# Fitting an antibody to the charged helices of a MazG domain

A surface that mixes charged side chains with small nonpolar ones poses an awkward problem. A binder has to cover the nonpolar parts while giving every polar group it buries a partner to replace the lost water. This site, on the putative MazG catalytic core of an NTP pyrophosphohydrolase from an Ignavibacteria bacterium, was such a surface.

Target sequence: MTHPLCEQLIESVEQGLAPIQRAFDAYQNECFIPRPPEFFALELCGEAGELANLEKKRWKGAPPNDAHTADEAADVLIALMNFCNARGIDLAAAVALKLPRIGTTSQALSAPVGAQPPDEVSGSTHTAP

Starting antibody Fv: VH: EVQLVESGGGLVQPGGSLRLSCAASGFSIINKRMHWVRQAPGKGLEWVASIYPSDGTTSYADSVKGRFTISADTSKNTAYLQMNSLRAEDTAVYYCARLLLSSYDYWGQGTLVTVSS VL: DIQMTQSPSSLSASVGDRVTITCRASQSIGSYLAWYQQKPGKAPKLLIYSASNLESGVPSRFSGSRSGTDFTLTISSLQPEDFATYYCQQYLNGLVTFGQGTKVEIK

Structure prediction before any mutation:
């Protein structure tokens, strides 16, 4: 059984994410030279690492930098979209298939949601080609 | 403007061979999944084969495995279908199509293959 | 192997009618489904992608929806140019399956 909010989220993903991914593909094809998927995978890893590093600095007491954090979050999304397009991954469809499974598997077995303090951190990626 | 142009169809005897070409323009095939889909006279659509030219990954319908080979030459921006050991049931219009987000957004005009004695 | 059961195989309707065509997948395919229109002697034309998204340039009278493994193409007000054969298509894990088609004839 899929929770009603999960069904609503799936519908939003199908209606919103697929057209956005197509728009990224059109823009990339028109305005940039073709790049191999590993180029965008490297970009994704770098931007995600920088985002994580900003959060680590907050834990250590650094002042927040909301503009920089938003910039890096945007870069993560852009890199992911370009990677998926370079690999021919329909991200909306992949997310729609994945979402019902998270509720039955991940939350029942994982550490509490809402990020543990650094001494109890665990995490996983749910995105796949 | 995106275009796919098939060629190489014709009349061939059972057991014969043909090579189809799909010349693409308006985009690079290297990061796109390219497919062949066929339609026998008066019948529905049947997927035949696919290739992802970036890494050479291919897939085939069971009905053509071992007889057909899909390939690509990215320097010519062209996909190919080598059809060997042709049978009467392979008679069809063969379409080249580009896959985008799990659907075919561009199709060629098709090329007719007739397998008959 | 995923089977796509499309129904009906043919139908006749009048200009202005609401027409529905269904496809059922033999297992869950999420939103990995597309709808195509094909006129005689022409290549198929994409209408709906990702189950419910209208392809650019396709009239708004066409829509797609999903309920579990059941997918529906709806033409809200049939026009003379909609006389064609319609196909659903799934793509999951590199394998493609088409429905057998629905021929729509205008009375």
């Amino acid at each position: 059984m899929t929770h009603p909010l999960c069904e609503q989220l799936i519908e939003s993903v199908e209606q919103g994410l697929a057209p956005i991914q197509r728009a990224f593909d059109a823009y990339q094809n028109e305005c940039f030279i073709p790049r191999p998927p590993e180029f965008f995978a490297l970009e994704l890893c770098g931007e995600a690492g920088e985002l994580a590093n900003l959060e680590k600095k907050r834990w250590k007491g650094a002042p927040p930098n909301d503009a920089h954090t938003a910039d890096e979050a945007a870069d993560v999304l852009i890199a992911l979209m370009n990677f998926c397009n370079a690999r021919g991954i329909d991200l909306a469809a992949a997310v729609a298939l994945k979402l019902p499974r998270i509720g039955t598997t991940s939350q029942a077995l994982s550490a509490p949601v809402g990020a543990q303090p650094p001494d109890e951190v665990s995490g996983s990626t749910h995105t796949a080609p | 403007e995106v275009q796919l142009v098939e060629s190489g169809g014709g009349l061939v005897q059972p057991g014969g061979s043909l090579r189809l070409s799909c010349a693409a323009s308006g985009f690079s095939i290297i990061n796109k999944r390219m497919h062949w889909v066929r339609q026998a006279p008066g019948k529905g659509l049947e997927w035949v084969a696919s290739i992802y030219p970036s890494d050479g990954t291919t897939s085939y319908a069971d009905s053509v495995k071992g007889r057909f080979t899909i390939s690509a030459d990215t320097s010519k921006n062209t996909a190919y279908l080598q059809m060997n050991s042709l049978r009467a049931e392979d008679t069809a219009v063969y379409y080249c199509a580009r896959l985008l987000l799990s659907s075919y957004d561009y199709w060629g005009q098709g090329t007719l293959v007739t397998v008959s004695s | 192997d995923i089977q796509m059961t499309q129904s009906p195989s043919s139908l006749s309707a009048s200009v202005g009618d609401r027409v529905t065509i269904t496809c059922r997948a033999s297992q869950s395919i999420g939103s990995y489904l597309a709808w195509y229109q094909q006129k005689p002697g022409k290549a198929p034309k994409l209408l709906i992608y990702s189950a419910s998204n209208l392809e650019s340039g396709v009239p708004s009278r066409f829509s797609g929806s999903r309920s579990g493994t059941d997918f529906t193409l709806t033409i809200s007000s049939l026009q003379p140019e909609d006389f064609a054969t319609y196909y659903c298509q799934q793509y999951l894990n590199g394998l493609v399956t088409f429905g057998q088609g629905t021929k729509v004839e205008i009375k």

The structures and binding effects described here are model predictions, not experimental findings. HC and LC mark the antibody's heavy and light chains, each numbered sequentially, and residues without a chain label belong to the target.

One helical stretch presented E11, E14, Q15, A18, P19, Q21, R22 and D25. Nearby, a short loop carrying G88 and D90 led into a helix bearing A92, A93, A94 and L97. The starting design served as the initial running best.

## The light chain against the helices

Trial 1 combined LC S31K+Y49F. The serine had rested against E14, and the tyrosine, a framework residue, against A18 and R22. The variant's affinity was estimated to be lower than that of the running best. The model could not place it reliably, so the new contacts were unknown, and neither swap could be singled out.

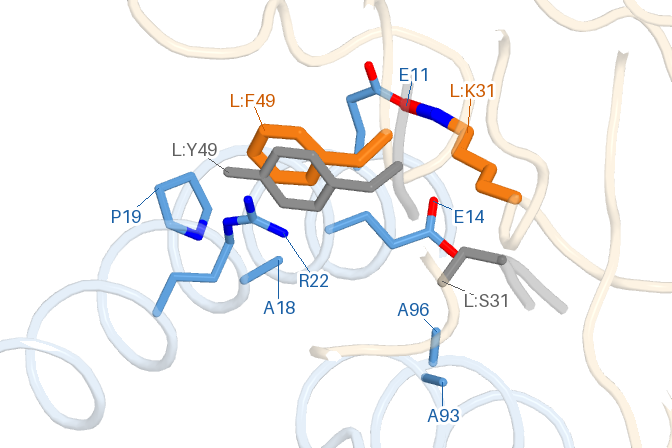
LC S31K+Y49F near E14, A18 and R22, with old side chains in gray, new ones in orange and target residues in blue. In every panel, a dashed line is a polar contact in that particular model; a bond that most other predictions lack is treated as absent in the text.

Trial 2 made LC G30M, at a CDR-L1 glycine that only grazed L97. Predicted binding came out weaker than for the running best, and no dependable pose emerged. Methionine might seem a natural partner for leucine, but the loop may have needed glycine's small size or backbone freedom.

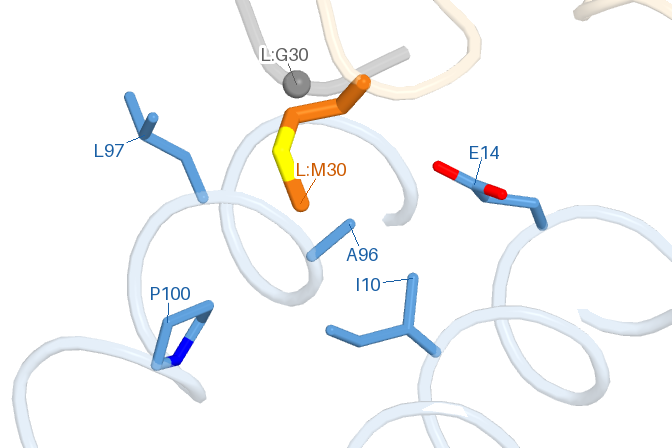
LC G30M with I10, E14, A96 and L97.

Trial 3 tried LC Y49L, replacing the ring that lay against A18 and R22. In this model, the swap appeared to leave the antibody worse at binding, with its placement uncertain. A branched leucine plausibly could not reproduce tyrosine's flat face and polar tip.

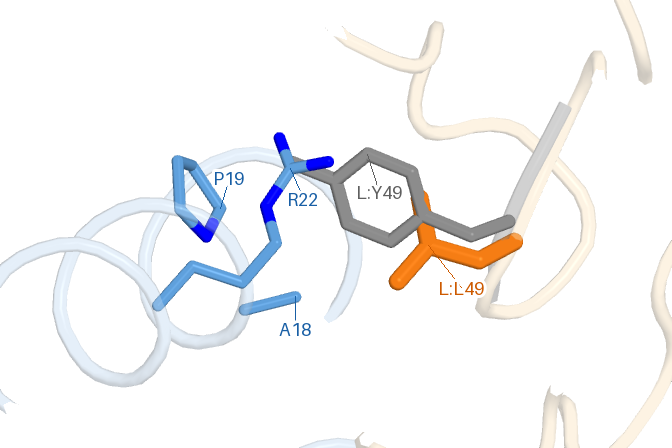
LC Y49L beside A18, P19 and R22.

## CDR-H3 beside D90

Trial 4 was HC S102N, at a serine that sat against D90 and hydrogen-bonded to it. The swap was predicted to render the antibody less potent at binding, and its position on the target was unresolved. Asparagine can also donate a hydrogen bond, but its longer reach may not have suited the spacing.

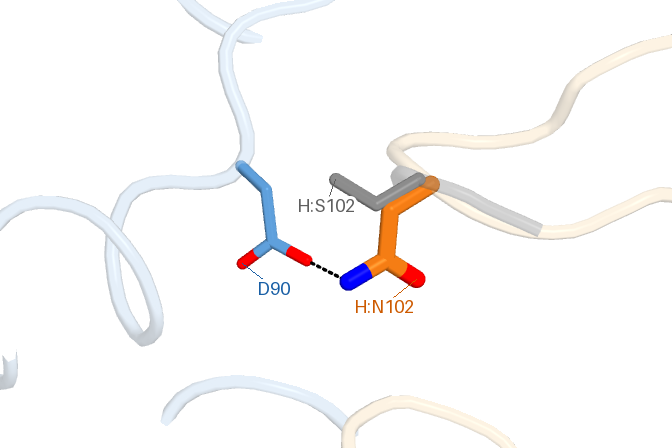
HC S102N next to D90.

Trial 5 introduced HC L101K, where leucine had nestled among Q21, R22 and D90. Affinity was estimated to be lower than that of the running best, with no trustworthy pose to inspect. Although D90 offered an opposite charge, lysine may have been costly to bury, especially near the positive R22.

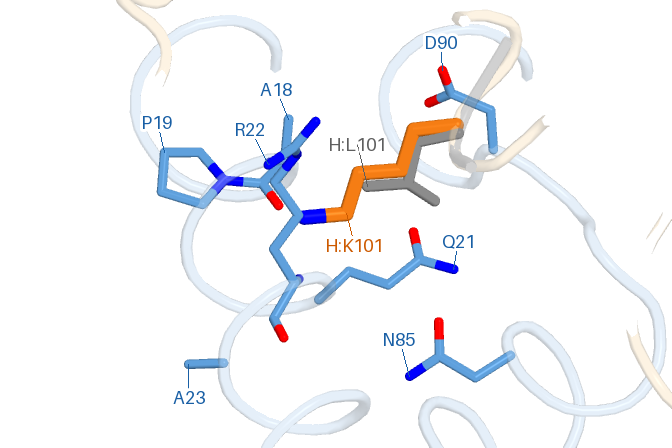
HC L101K near Q21, R22 and D90, with the variant laid onto the earlier design's pose.

Trial 6 paired HC L101R with LC S52N, changing the same leucine and a serine that hydrogen-bonded to Q15. Computed binding came out weaker than for the running best, and the model settled on no clear arrangement. This fitted a dislike of positive charge at HC 101, though the light-chain swap could also have been responsible.

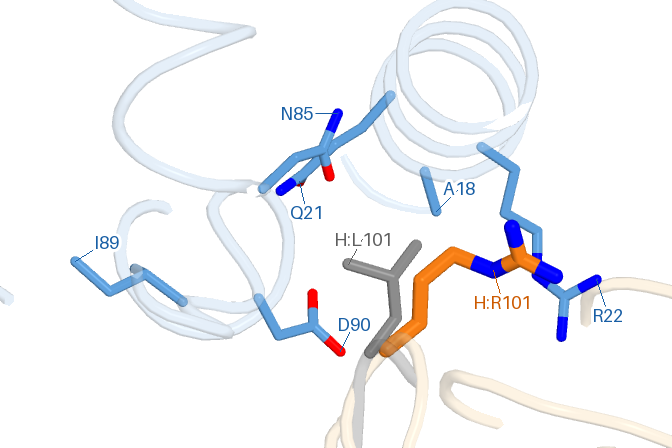
HC L101R among Q21, R22 and D90, with the variant laid onto the earlier design's pose.

## The alanine patch and the R22 flank

Trial 7 made LC S50T, at a CDR-L2 serine in only faint contact with A18 and D90. In this model, the swap appeared to leave the antibody better at binding, and it became the running best. Threonine pressed against A18 and hydrogen-bonded to D90, while LC S31 and LC S52 gained hydrogen bonds to E14. The added methyl group probably filled a small gap and steadied the hydroxyl, enough to outweigh lost contacts of HC L101 with R22 and LC Y32 with D90.

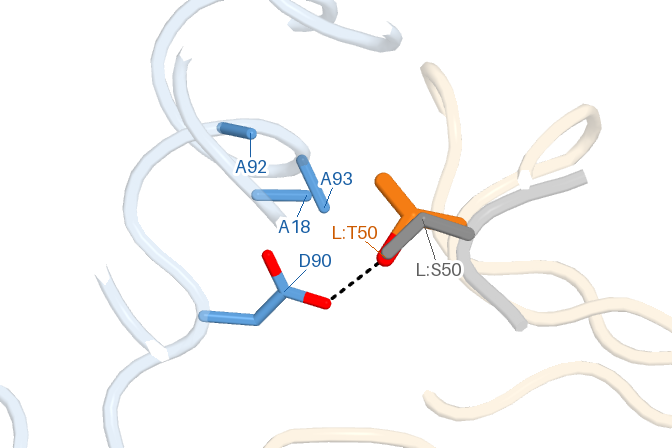
LC S50T amid A18, D90, A92 and A93.

Trial 8 combined LC T50S+L92N, changing the threonine that met A18 and D90 and a leucine that brushed L97. The pair was predicted to render the antibody far less potent at binding, and it could not be docked with confidence. Undoing the previous gain presumably explained part of the drop, and a polar asparagine near L97 may have added to it.

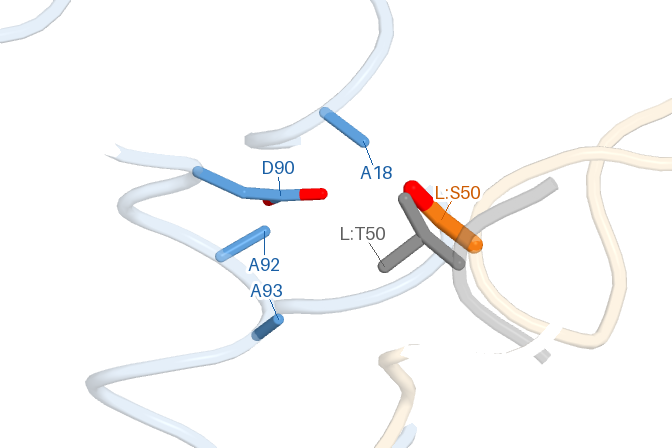
LC T50S with A18, D90, A92 and A93.

Trial 9 joined HC L100Y with LC S31G. The leucine had leaned on R22, while the serine touched A93 and hydrogen-bonded to E14. Affinity was estimated to be far higher than that of the running best, and both swaps were carried forward.

The tyrosine lay along R22 and D25 and hydrogen-bonded to D25, and the glycine formed a backbone-to-backbone hydrogen bond with A93. HC R33 and HC L101 both picked up G88, although the salt bridge from HC D55 to R87 was among the contacts lost. Tyrosine's reach and glycine's close approach could both have helped, and the trial did not separate them.

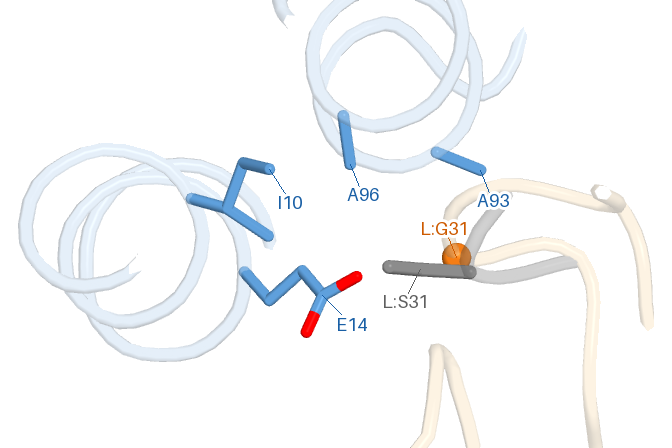
LC S31G near I10, E14, A93 and A96.

Trial 10 paired HC S102H with LC S52N. The first serine hydrogen-bonded to D90, and the second now only skimmed E14 and Q15. Predicted binding came out far weaker than for the running best, without a reliable pose. Crowding at D90 would fit the asparagine result at HC 102, but the two swaps could not be disentangled.

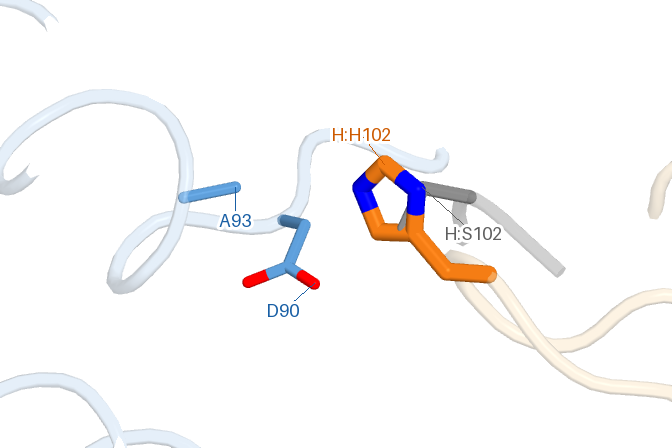
HC S102H beside D90 and A93.

Trial 11 combined HC S103Q with LC Y49W, at a serine that grazed R22 and the tyrosine that rested on it. In this model, the pair appeared to leave the antibody much worse at binding, and the complex was poorly defined. Both swaps added bulk around the same arginine, so either or both may have overfilled the space.

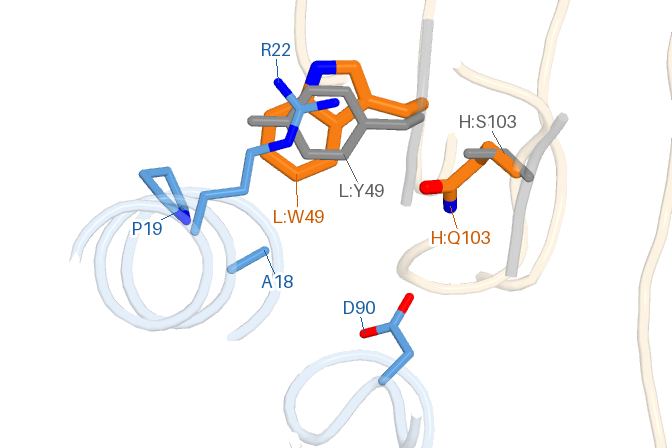
LC Y49W and HC S103Q around A18, P19, R22 and D90.

Trial 12 tested HC Y100I, replacing the ring that covered R22 and hydrogen-bonded to D25. The swap was predicted to render the antibody far less potent at binding. Isoleucine hardly reached D25 and no longer lay against R22. The bond from LC G31 to A93 also disappeared, and the return of the HC D55 salt bridge did not compensate. Tyrosine's length and hydroxyl probably helped seat the whole interface.

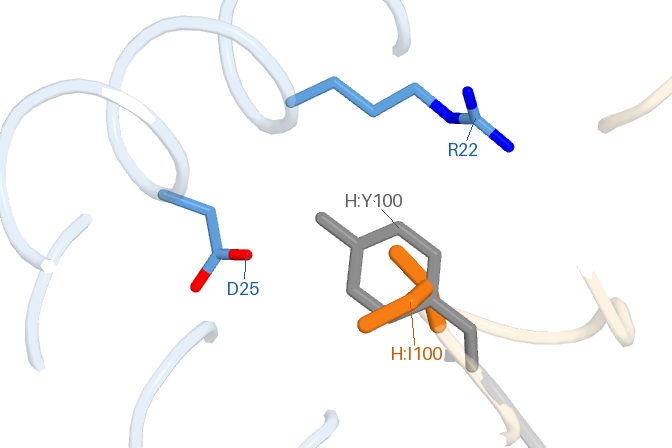
HC Y100I facing R22 and D25.

## CDR-L1, CDR-L2 and the acidic edge

Trial 13 made LC Y32R+E55Q. The tyrosine had covered A93 and A94, and the glutamate formed a salt bridge with R22. Affinity was estimated to be far lower than that of the running best. Arginine touched A93 and L97, glutamine found no lasting partner, and the hydrogen bonds from LC G31 to A93 and LC T50 to D90 were lost. Putting charge on a nonpolar patch and removing an ion pair were both plausible causes.

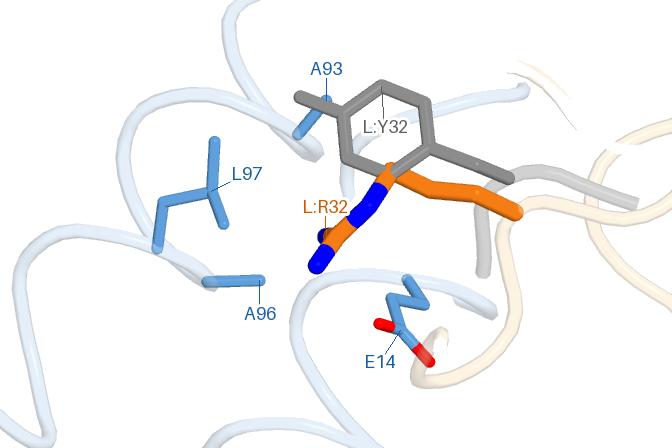
LC Y32R near E14, A93, A96 and L97, with the old binder laid onto the new pose.

Trial 14 changed that tyrosine over A93 and A94 alone, with LC Y32I. Computed binding came out far weaker than for the running best. Like arginine, isoleucine met A93 and L97 but not A94. Across the interface, HC Y100 traded its hydrogen bond to D25 for bonds to N85 and the Q21 backbone. Being nonpolar was apparently not enough, and the broad ring may have set how the antibody sat.

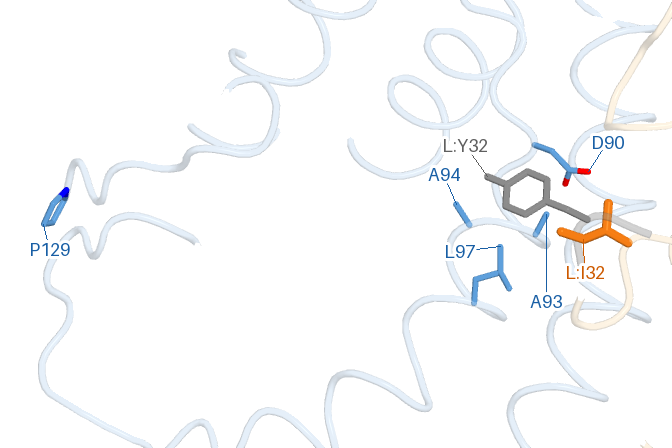
LC Y32I with D90, A93, A94 and L97.

Trial 15 was LC N53H, at an asparagine that hydrogen-bonded to the E14 backbone. In this model, the swap appeared to leave the antibody much worse at binding. Histidine bonded to the Q15 backbone instead and touched P19, while LC G31 lost A93 and HC L101 lost G88. The bulkier ring may have nudged the antibody out of register.

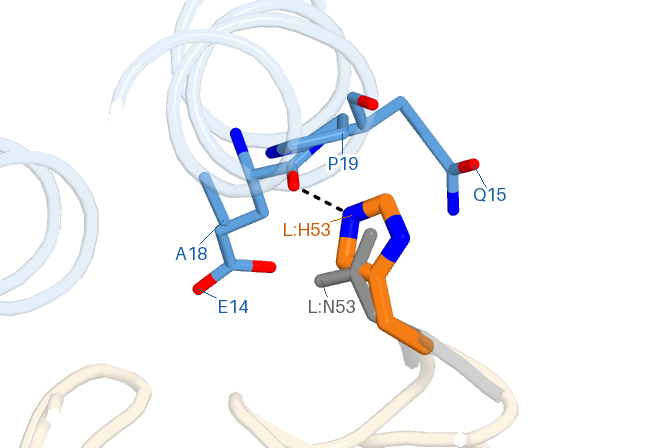
LC N53H beside E14, Q15, A18 and P19.

Trial 16 introduced LC S52R, where serine made only glancing contact with E14 and Q15. The swap was predicted to render the antibody more potent at binding, and it joined the running best. Arginine stretched along E11, E14 and Q15 and formed salt bridges with both glutamates, while LC N53 gained contact with P19. It probably supplied the reach and positive charge that serine lacked, as did the asparagine tried earlier in paired swaps.

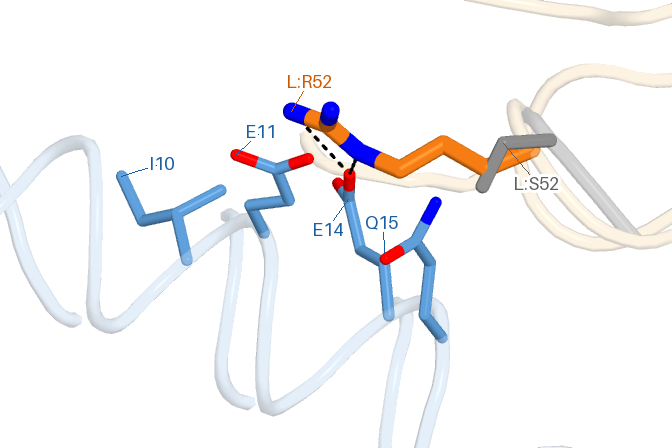
LC S52R with I10, E11, E14 and Q15.

Trial 17 made LC Y49F by itself, removing the hydroxyl from the ring against R22. Affinity was estimated to be lower than that of the running best. Phenylalanine still lay on R22, but LC G31 switched its backbone hydrogen bond from A93 to E14. The tyrosine hydroxyl had shown no hydrogen bond to the target, so the local contacts did not explain the loss.

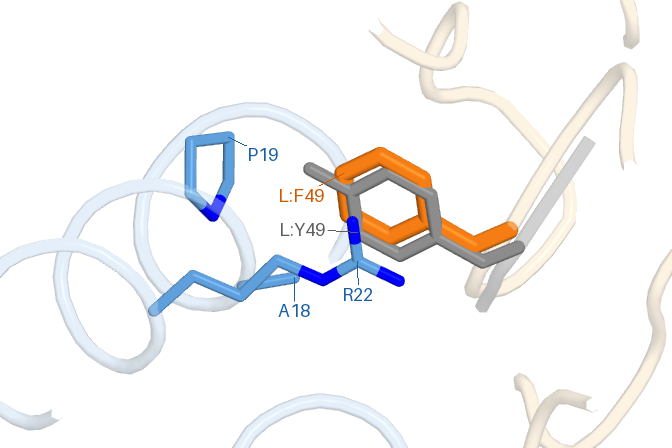
LC Y49F beside A18, P19 and R22.

## What this target wants

The best design overall came from trial 16 and carried HC L100Y with LC S31G+S50T+S52R. It was predicted to bind far better than the start, with a confidently modelled interface.

Final sequence: VH: EVQLVESGGGLVQPGGSLRLSCAASGFSIINKRMHWVRQAPGKGLEWVASIYPSDGTTSYADSVKGRFTISADTSKNTAYLQMNSLRAEDTAVYYCARLYLSSYDYWGQGTLVTVSS VL: DIQMTQSPSSLSASVGDRVTITCRASQSIGGYLAWYQQKPGKAPKLLIYTARNLESGVPSRFSGSRSGTDFTLTISSLQPEDFATYYCQQYLNGLVTFGQGTKVEIK

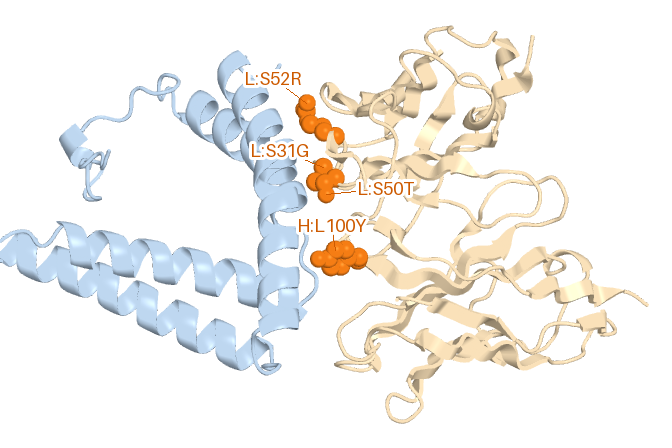
The final complex, with the target in pale blue, the binder in pale orange and side chains that differ from the start as orange spheres.

The predictions favored tyrosine at three positions: HC 100 spanning R22 and D25, LC 49 against R22, and LC 32 over A93 and A94. Around D90 they favored small hydroxyl side chains, serine at HC 102 and threonine at LC 50, with a nonpolar leucine alongside at HC 101. They also favored asparagine at LC 53 for the E14 backbone and glycine at LC 30. Glycine at LC 31 allowed backbone contact with A93, though its benefit was never isolated.

Positive charge was favored at LC 52, where arginine could reach E11 and E14. LC E55 paired with R22 and LC R66 with E14, while HC R33 and HC Y52 held the backbone from A86 to G88, but none of these was tested alone.

The predictions argued against swapping those tyrosines for aliphatic side chains, dropping the LC 49 hydroxyl, putting positive charge at HC 101, or adding bulk at HC 102, LC 30 or LC 53.